Client: What is the target, and where does the binder sit?

Consultant: It is a transcriptional regulator from Enterococcus faecalis, possibly just one domain. The site spans helices and nearby loops, mixing hydrophobic side chains with charged ones.

Client: The target sequence is: MSVLILPTIRTNNFIDKEHLRKIKHLWEINTLKIETQFSKGGSIVCIYHSYQKDFKSDYSMTICEEELLDKYFDKSNYWWKTYEVEQENQLGLVETWLKIWMEEEQKIIRRVYDFDYAVYHSNGQIEIRIATVK

The starting design, an 88-residue minibinder, is: SIRRLFRFFDEFEVDSPEDARARVRDILENPTDEGDVIEALFIVMMGDREDAKEDLDILERFVERRSDDDEELKMVRALLRFFRHLFA

Backbone model:
Amino acid sequence: MSVLILPTIRTNNFIDKEHLRKIKHLWEINTLKIETQFSKGGSIVCIYHSYQKDFKSDYSMTICEEELLDKYFDKSNYWWKTYEVEQENQLGLVETWLKIWMEEEQKIIRRVYDFDYAVYHSNGQIEIRIATVK
Amino acid sequence: SIRRLFRFFDEFEVDSPEDARARVRDILENPTDEGDVIEALFIVMMGDREDAKEDLDILERFVERRSDDDEELKMVRALLRFFRHLFA
Repeated sequence: MSVLILPTIRTNNFIDKEHLRKIKHLWEINTLKIETQFSKGGSIVCIYHSYQKDFKSDYSMTICEEELLDKYFDKSNYWWKTYEVEQENQLGLVETWLKIWMEEEQKIIRRVYDFDYAVYHSNGQIEIRIATVK
Repeated sequence: SIRRLFRFFDEFEVDSPEDARARVRDILENPTDEGDVIEALFIVMMGDREDAKEDLDILERFVERRSDDDEELKMVRALLRFFRHLFA
């Protein structure tokens, strides 16, 4: 198991009053990396991991090039549900996460809470990949 | 390019409870679309639970005034039910 040495924040969507500030900071310190990756036509992943329990609890976020995901996280143990983020909607990312949380509470999906990730493509398209029980 | 990816954070930087309450109030005073409801719900999620009940009442009344067969509002109605349950 590789040790995660990439910049990482820890937060809680419901309790941490610094939630949005911490996320914005994580993106800001990775700006050069993101710009470099997009210039090559590559993608960036935002990885949600180290969940204390569920979406209401503490978790960590890490940003890296898509090709580094497999170095630190093993996707093969789970099934994956992909949610496309509506591009013309500036609130599309928020709307998609709220939908995911609602679907879980309604037992439409069964989340693992090992890690999940969003893929940011160089063309502006965004997808959210949710780990589900096999 | 990258500035489009960060636009969400720039428009959604709410650093104080007063700013958050003012934003929700602005949304609720002017009937709008699905997007404003989603924005209001996101802000409600991060605010005080006591304020959430009143805010949800207003959002539910706004959505009730619209046609029940509006497919675009189907998800918003489900989210409002979810939030009511979450803050019960």

Consultant: The binder meets the target mainly through helices 1, 3 and 5. All structures and binding effects here are predicted, not measured. Each mutant is built on and compared with the baseline, the best design so far. Mutated residues are the binder's, and the residues they touch are the target's.

Client: What happens with L5F and F42V?

Consultant: L5 in helix 1 touches Y120, while F42 in helix 3 lies against L20 and V94. The mutant ranks worse. Its placement on the target is too uncertain to read contacts from, and either mutation could be responsible.

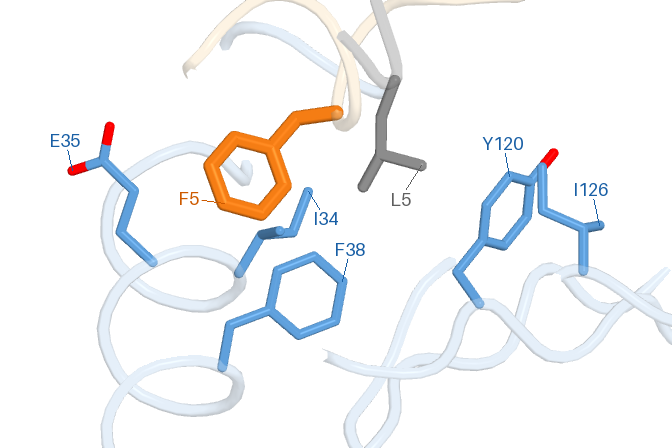
L5F near target I34, F38 and Y120, with the old side chain gray, the new one orange and target residues blue. Each close-up shows one of several predicted models, with close polar atoms joined by dashes; the text counts only contacts that most of the models share.

Client: And E13I?

Consultant: E13, in the loop after helix 1, forms a salt bridge with K24. This mutant ranks far better and becomes the baseline. Isoleucine nestles against L20, R21 and K24, and binder V14 gains a backbone hydrogen bond to R21. Lysine and arginine have long hydrocarbon stems, and covering these along with L20 probably outweighs the lost charge pair.

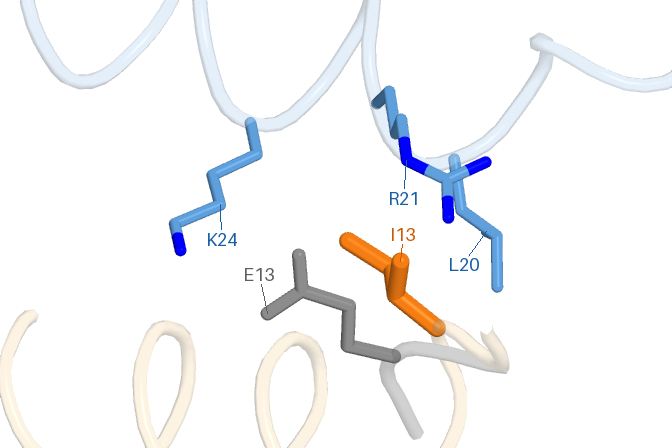
E13I with target L20, R21 and K24.

Client: What about M46Q?

Consultant: M46 in helix 3 touches L20 and hydrogen-bonds to K17 through the backbone. The mutation is predicted to be damaging. Glutamine keeps the hydrogen bond but loses L20, suggesting that a polar amide suits this spot less well.

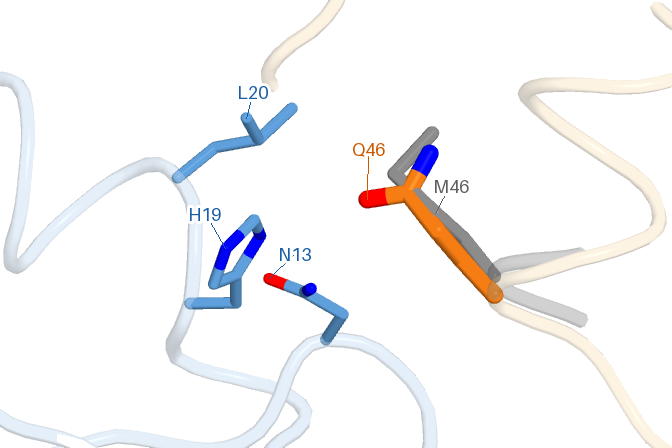
M46Q with target N13, H19 and L20.

Client: How about F9L with M45R?

Consultant: F9 in helix 1 rests on I23, K24 and W27, and M45 in helix 3 on F14 and W101. The pair ranks far worse, and no reliable binding arrangement emerges. Removing a ring or pushing charge between aromatic residues could each explain it.

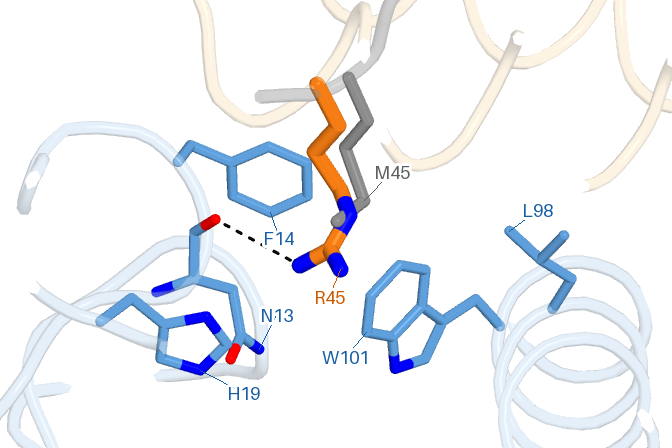
M45R with target F14, L98 and W101.

Client: Suppose F9M comes with F82L?

Consultant: Besides F9's patch around W27, this involves helix 5, where F82 spans F55, W101, M102 and E105. The combination is predicted to be severely damaging. M9 no longer reaches W27, and L82 misses F55 and M102. Both replacements seem to cover less than the rings, so the blame cannot be divided.

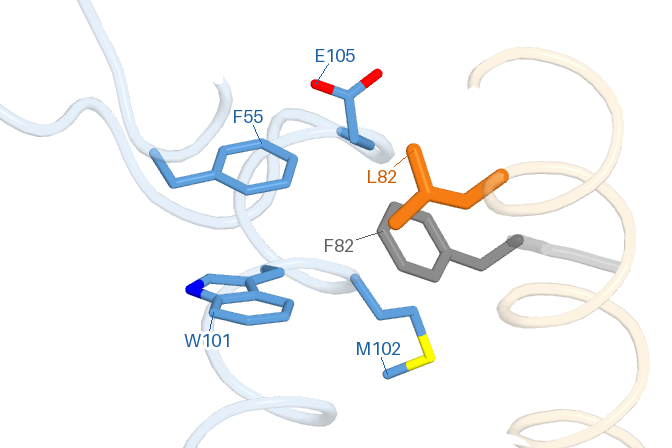
F82L with target F55, W101, M102 and E105.

Client: What do G35F and M45V do?

Consultant: G35 in helix 3 only grazes L91, while M45 bridges F14 and W101. The result ranks far worse. F35 finds N89, but V45 loses W101, and binder I38 and M46 slip off L91 and L20. Added bulk may displace the helix, or valine may be too short.

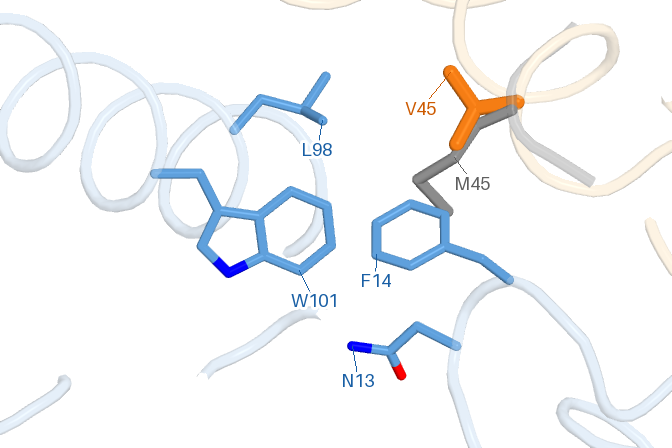
M45V with target F14, L98 and W101.

Client: And D15E with L79V?

Consultant: Loop residue D15 pairs with R21, and L79 in helix 5 touches L98 and M102. Heavy damage is predicted. E15 preserves the salt bridge, whereas V79 loses M102. Valine's shorter reach is the likelier cause, though it is not isolated.

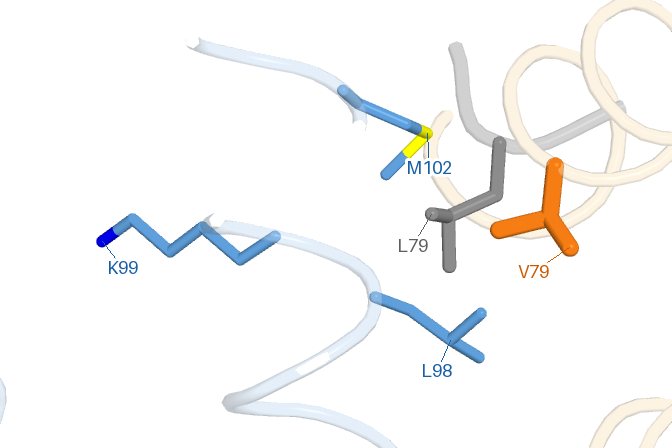
L79V with target L98, K99 and M102.

Client: What about I38D and G47W?

Consultant: I38 in helix 3 lies against L91 and E95, while loop residue G47 just brushes K17. This ranks far below the baseline. D38 puts a negative charge beside E95, and W47 finds no lasting partner. Repulsion is plausible, as is strain from replacing a flexible glycine.

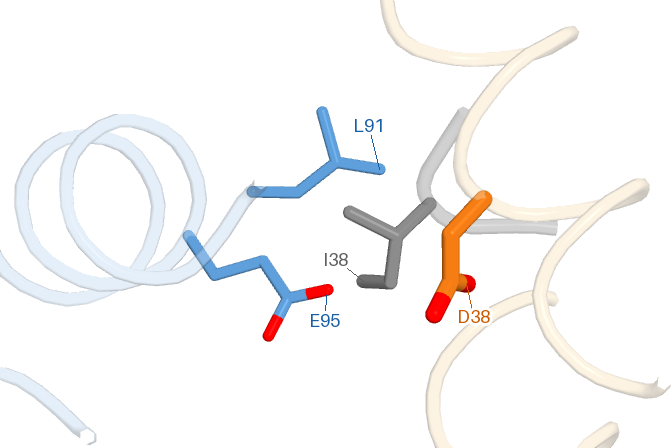
I38D with target L91 and E95.

Client: How do L5I and E39Y fare?

Consultant: In this baseline L5 touches W27, and E39 in helix 3 touches L91. The mutant ranks worse. Both contacts survive and I5 adds Y120, so local packing offers little explanation. Elsewhere, binder V14 loses its hydrogen bond to R21, which may contribute.

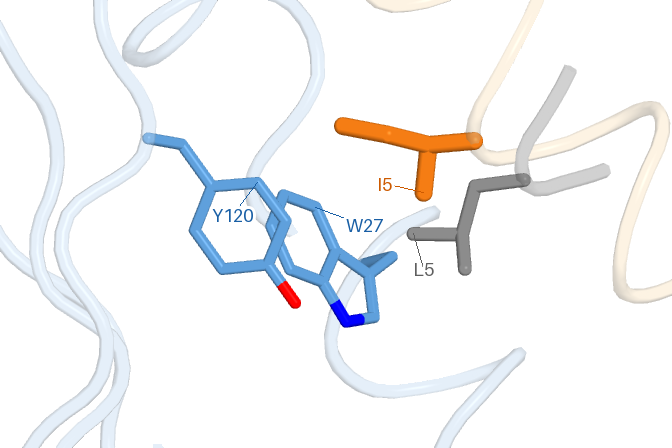
L5I with target W27 and Y120.

Client: What of F6M with M75F?

Consultant: F6 in helix 1 covers K24, W27 and E28, and M75 in helix 5 meets E95 and K99. Together the mutations are predicted to be advantageous, and both enter the baseline. M6 retains K24 and W27, while F75 lies on K99 and M102. Each leaves a glutamate behind, and the ring gains a hydrophobic partner, which may help. Neither can be credited separately.

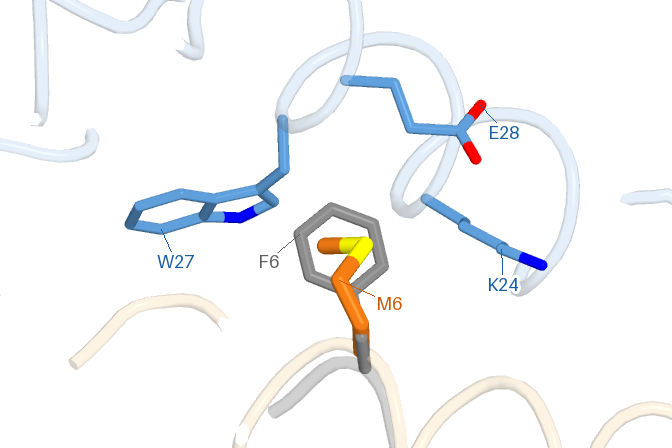
F6M with target K24, W27 and E28.

Client: And L86R?

Consultant: L86 in helix 5 sits against F14, F55 and K56. On its own, this mutation ranks far worse. Arginine holds only F14. Its positive charge probably fits poorly among two aromatic rings and a lysine.

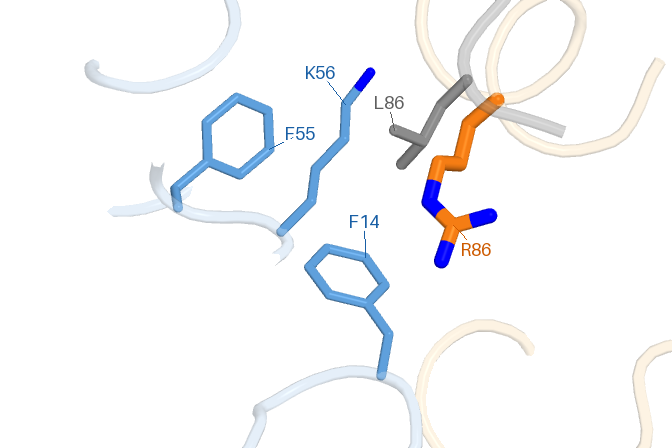
L86R with target F14, F55 and K56.

Client: What happens with F8L and F87Y?

Consultant: F8 in helix 1 contacts V94, while F87 in helix 5 has no consistent target partner. The pair is predicted to be strongly damaging. L8 leaves V94 and only skims Q90 and L91, and Y87 scarcely meets F14. Leucine may lack the reach, although the new hydroxyl could also matter.

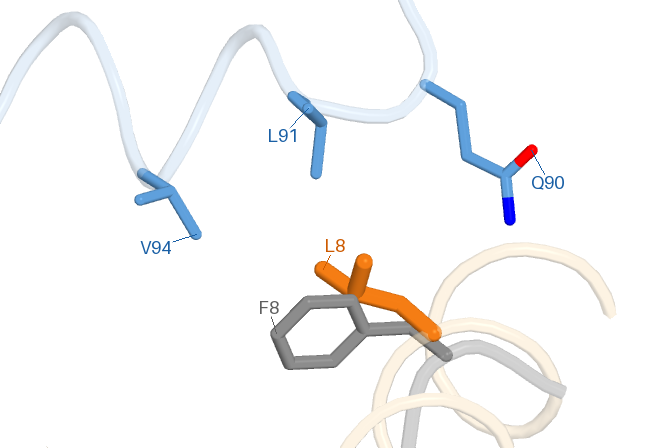
F8L with target Q90, L91 and V94.

Client: How about I2S with I38V?

Consultant: I2 in helix 1 now leans on W27, and I38 on E95. Their joint replacement ranks far worse. Serine gives up W27 for faint contact with target I34, E35 and F38, while valine touches both L91 and E95. That points toward lost hydrophobic cover at position 2, without clearing valine.

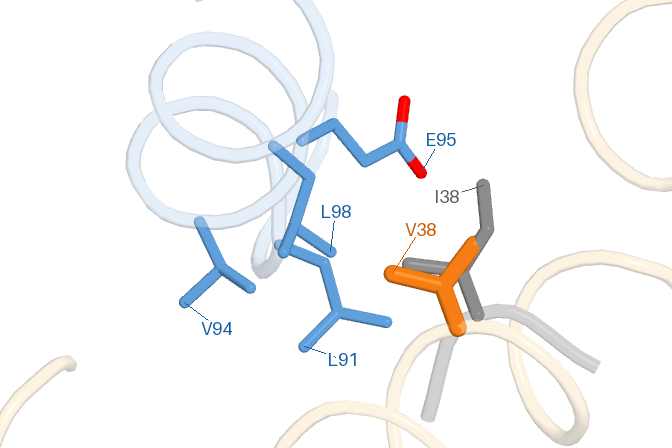
I38V with target L91, V94, E95 and L98.

Client: And I2P alone?

Consultant: It replaces the same isoleucine beside W27 and is predicted to be damaging. Proline touches target F38 instead. Like serine, it abandons the tryptophan, which supports the idea that this contact is useful.

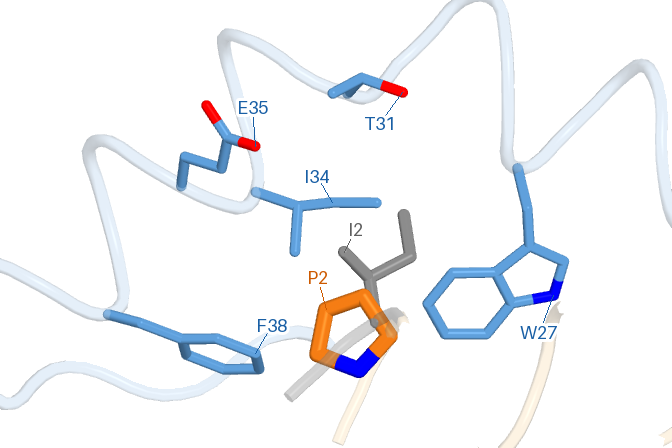
I2P with target W27, I34 and F38.

Client: What does M46Q do in the current baseline?

Consultant: M46 still touches L20 and has its backbone bond to K17. The mutant again ranks worse, but this time glutamine keeps L20 and loses the hydrogen bond. No single lost contact explains both results, so methionine may simply be better at sustaining the two together.

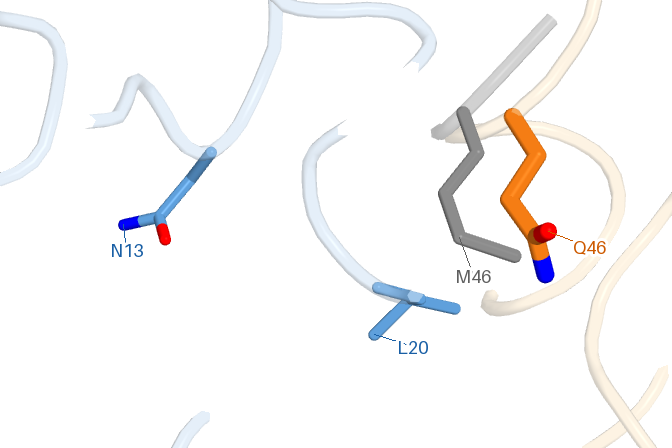
M46Q with target N13 and L20.

Client: What about F42A and F75I?

Consultant: F42 covers L20 and V94, while F75 covers K99 and M102. The ranking is far worse. A42 hardly reaches V94, I75 hardly reaches M102, and the binder's loop loses contacts with R21 and K24. Removing two rings probably leaves gaps, though their shares are unknown.

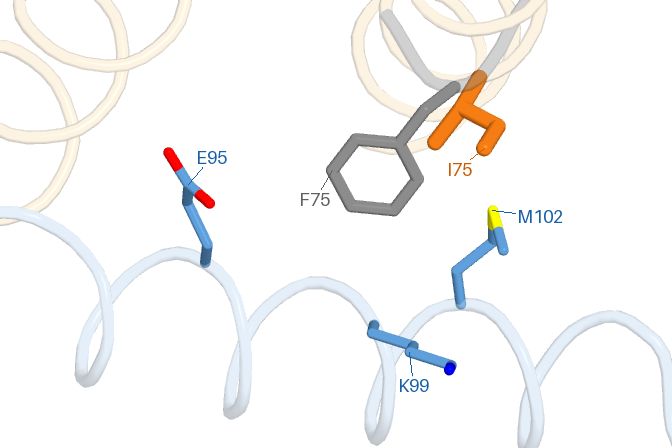
F75I with target E95, K99 and M102.

Client: And F8L paired with G47S?

Consultant: F8 rests on V94, and G47 lightly touches K17. The prediction is severe damage. L8 shifts to Q90, and S47 holds no stable contact. Both F8L mutants lose V94, making it a suspect, but both G47 replacements also appear in mutants that rank far worse.

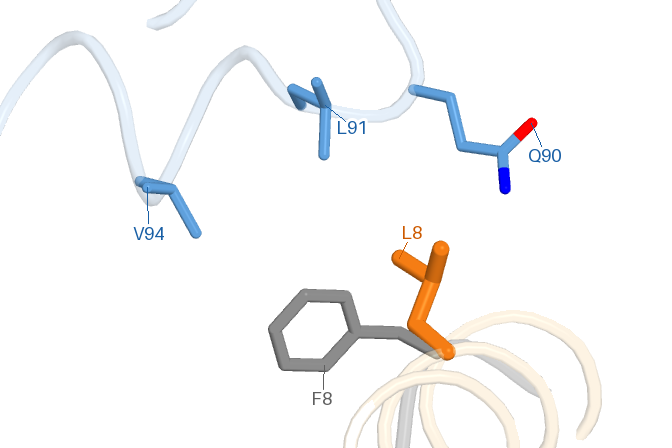
F8L with target Q90, L91 and V94.

Client: How does E39R fare?

Consultant: E39 touches L91, and reversing its charge ranks worse. Arginine still touches L91, and binder E34 is no longer close to the like-charged E95, yet binder I13 loses K24. These contacts give no clear explanation.

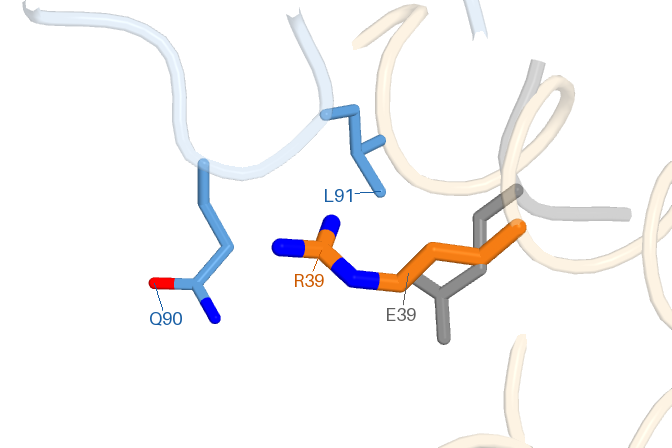
E39R with target Q90 and L91.

Client: Which design is best overall?

Consultant: The one carrying F6M, E13I and M75F, which ranks far better than the start and has a confidently predicted interface.

Its sequence is: SIRRLMRFFDEFIVDSPEDARARVRDILENPTDEGDVIEALFIVMMGDREDAKEDLDILERFVERRSDDDEELKFVRALLRFFRHLFA

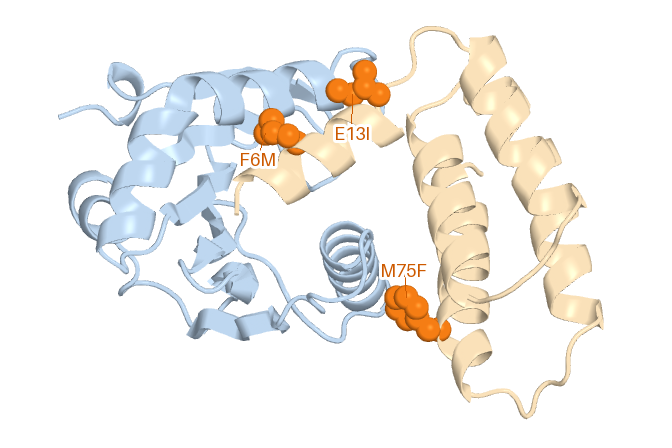
The final complex, with the target pale blue, the binder pale orange and side chains differing from the start as orange spheres.

Client: So what does this target want from a binder?

Consultant: The predictions favor broad hydrophobic coverage. The clearest single-mutation evidence supports binder I13 against target L20, R21 and K24, I2 against W27, M46 beside L20 and K17, and L86 against F14, F55 and K56.

Paired mutations suggest, less firmly, keeping phenylalanines at binder positions 8 and 42 over V94, at 9 over I23 and W27, at 75 over K99 and M102, and at 82 over F55 and W101. They also favor sizeable nonpolar side chains at 6, 38, 45 and 79. Around these, binder D10 and D15 form salt bridges with K24 and R21.

The predictions argue against shrinking the hydrophobic side chains that fill these patches, putting arginine among the target's aromatic rings, or placing an acid beside E95. They favor leaving binder E39 and G47 alone, and show that a salt bridge can be worth trading for a well-placed hydrophobic residue.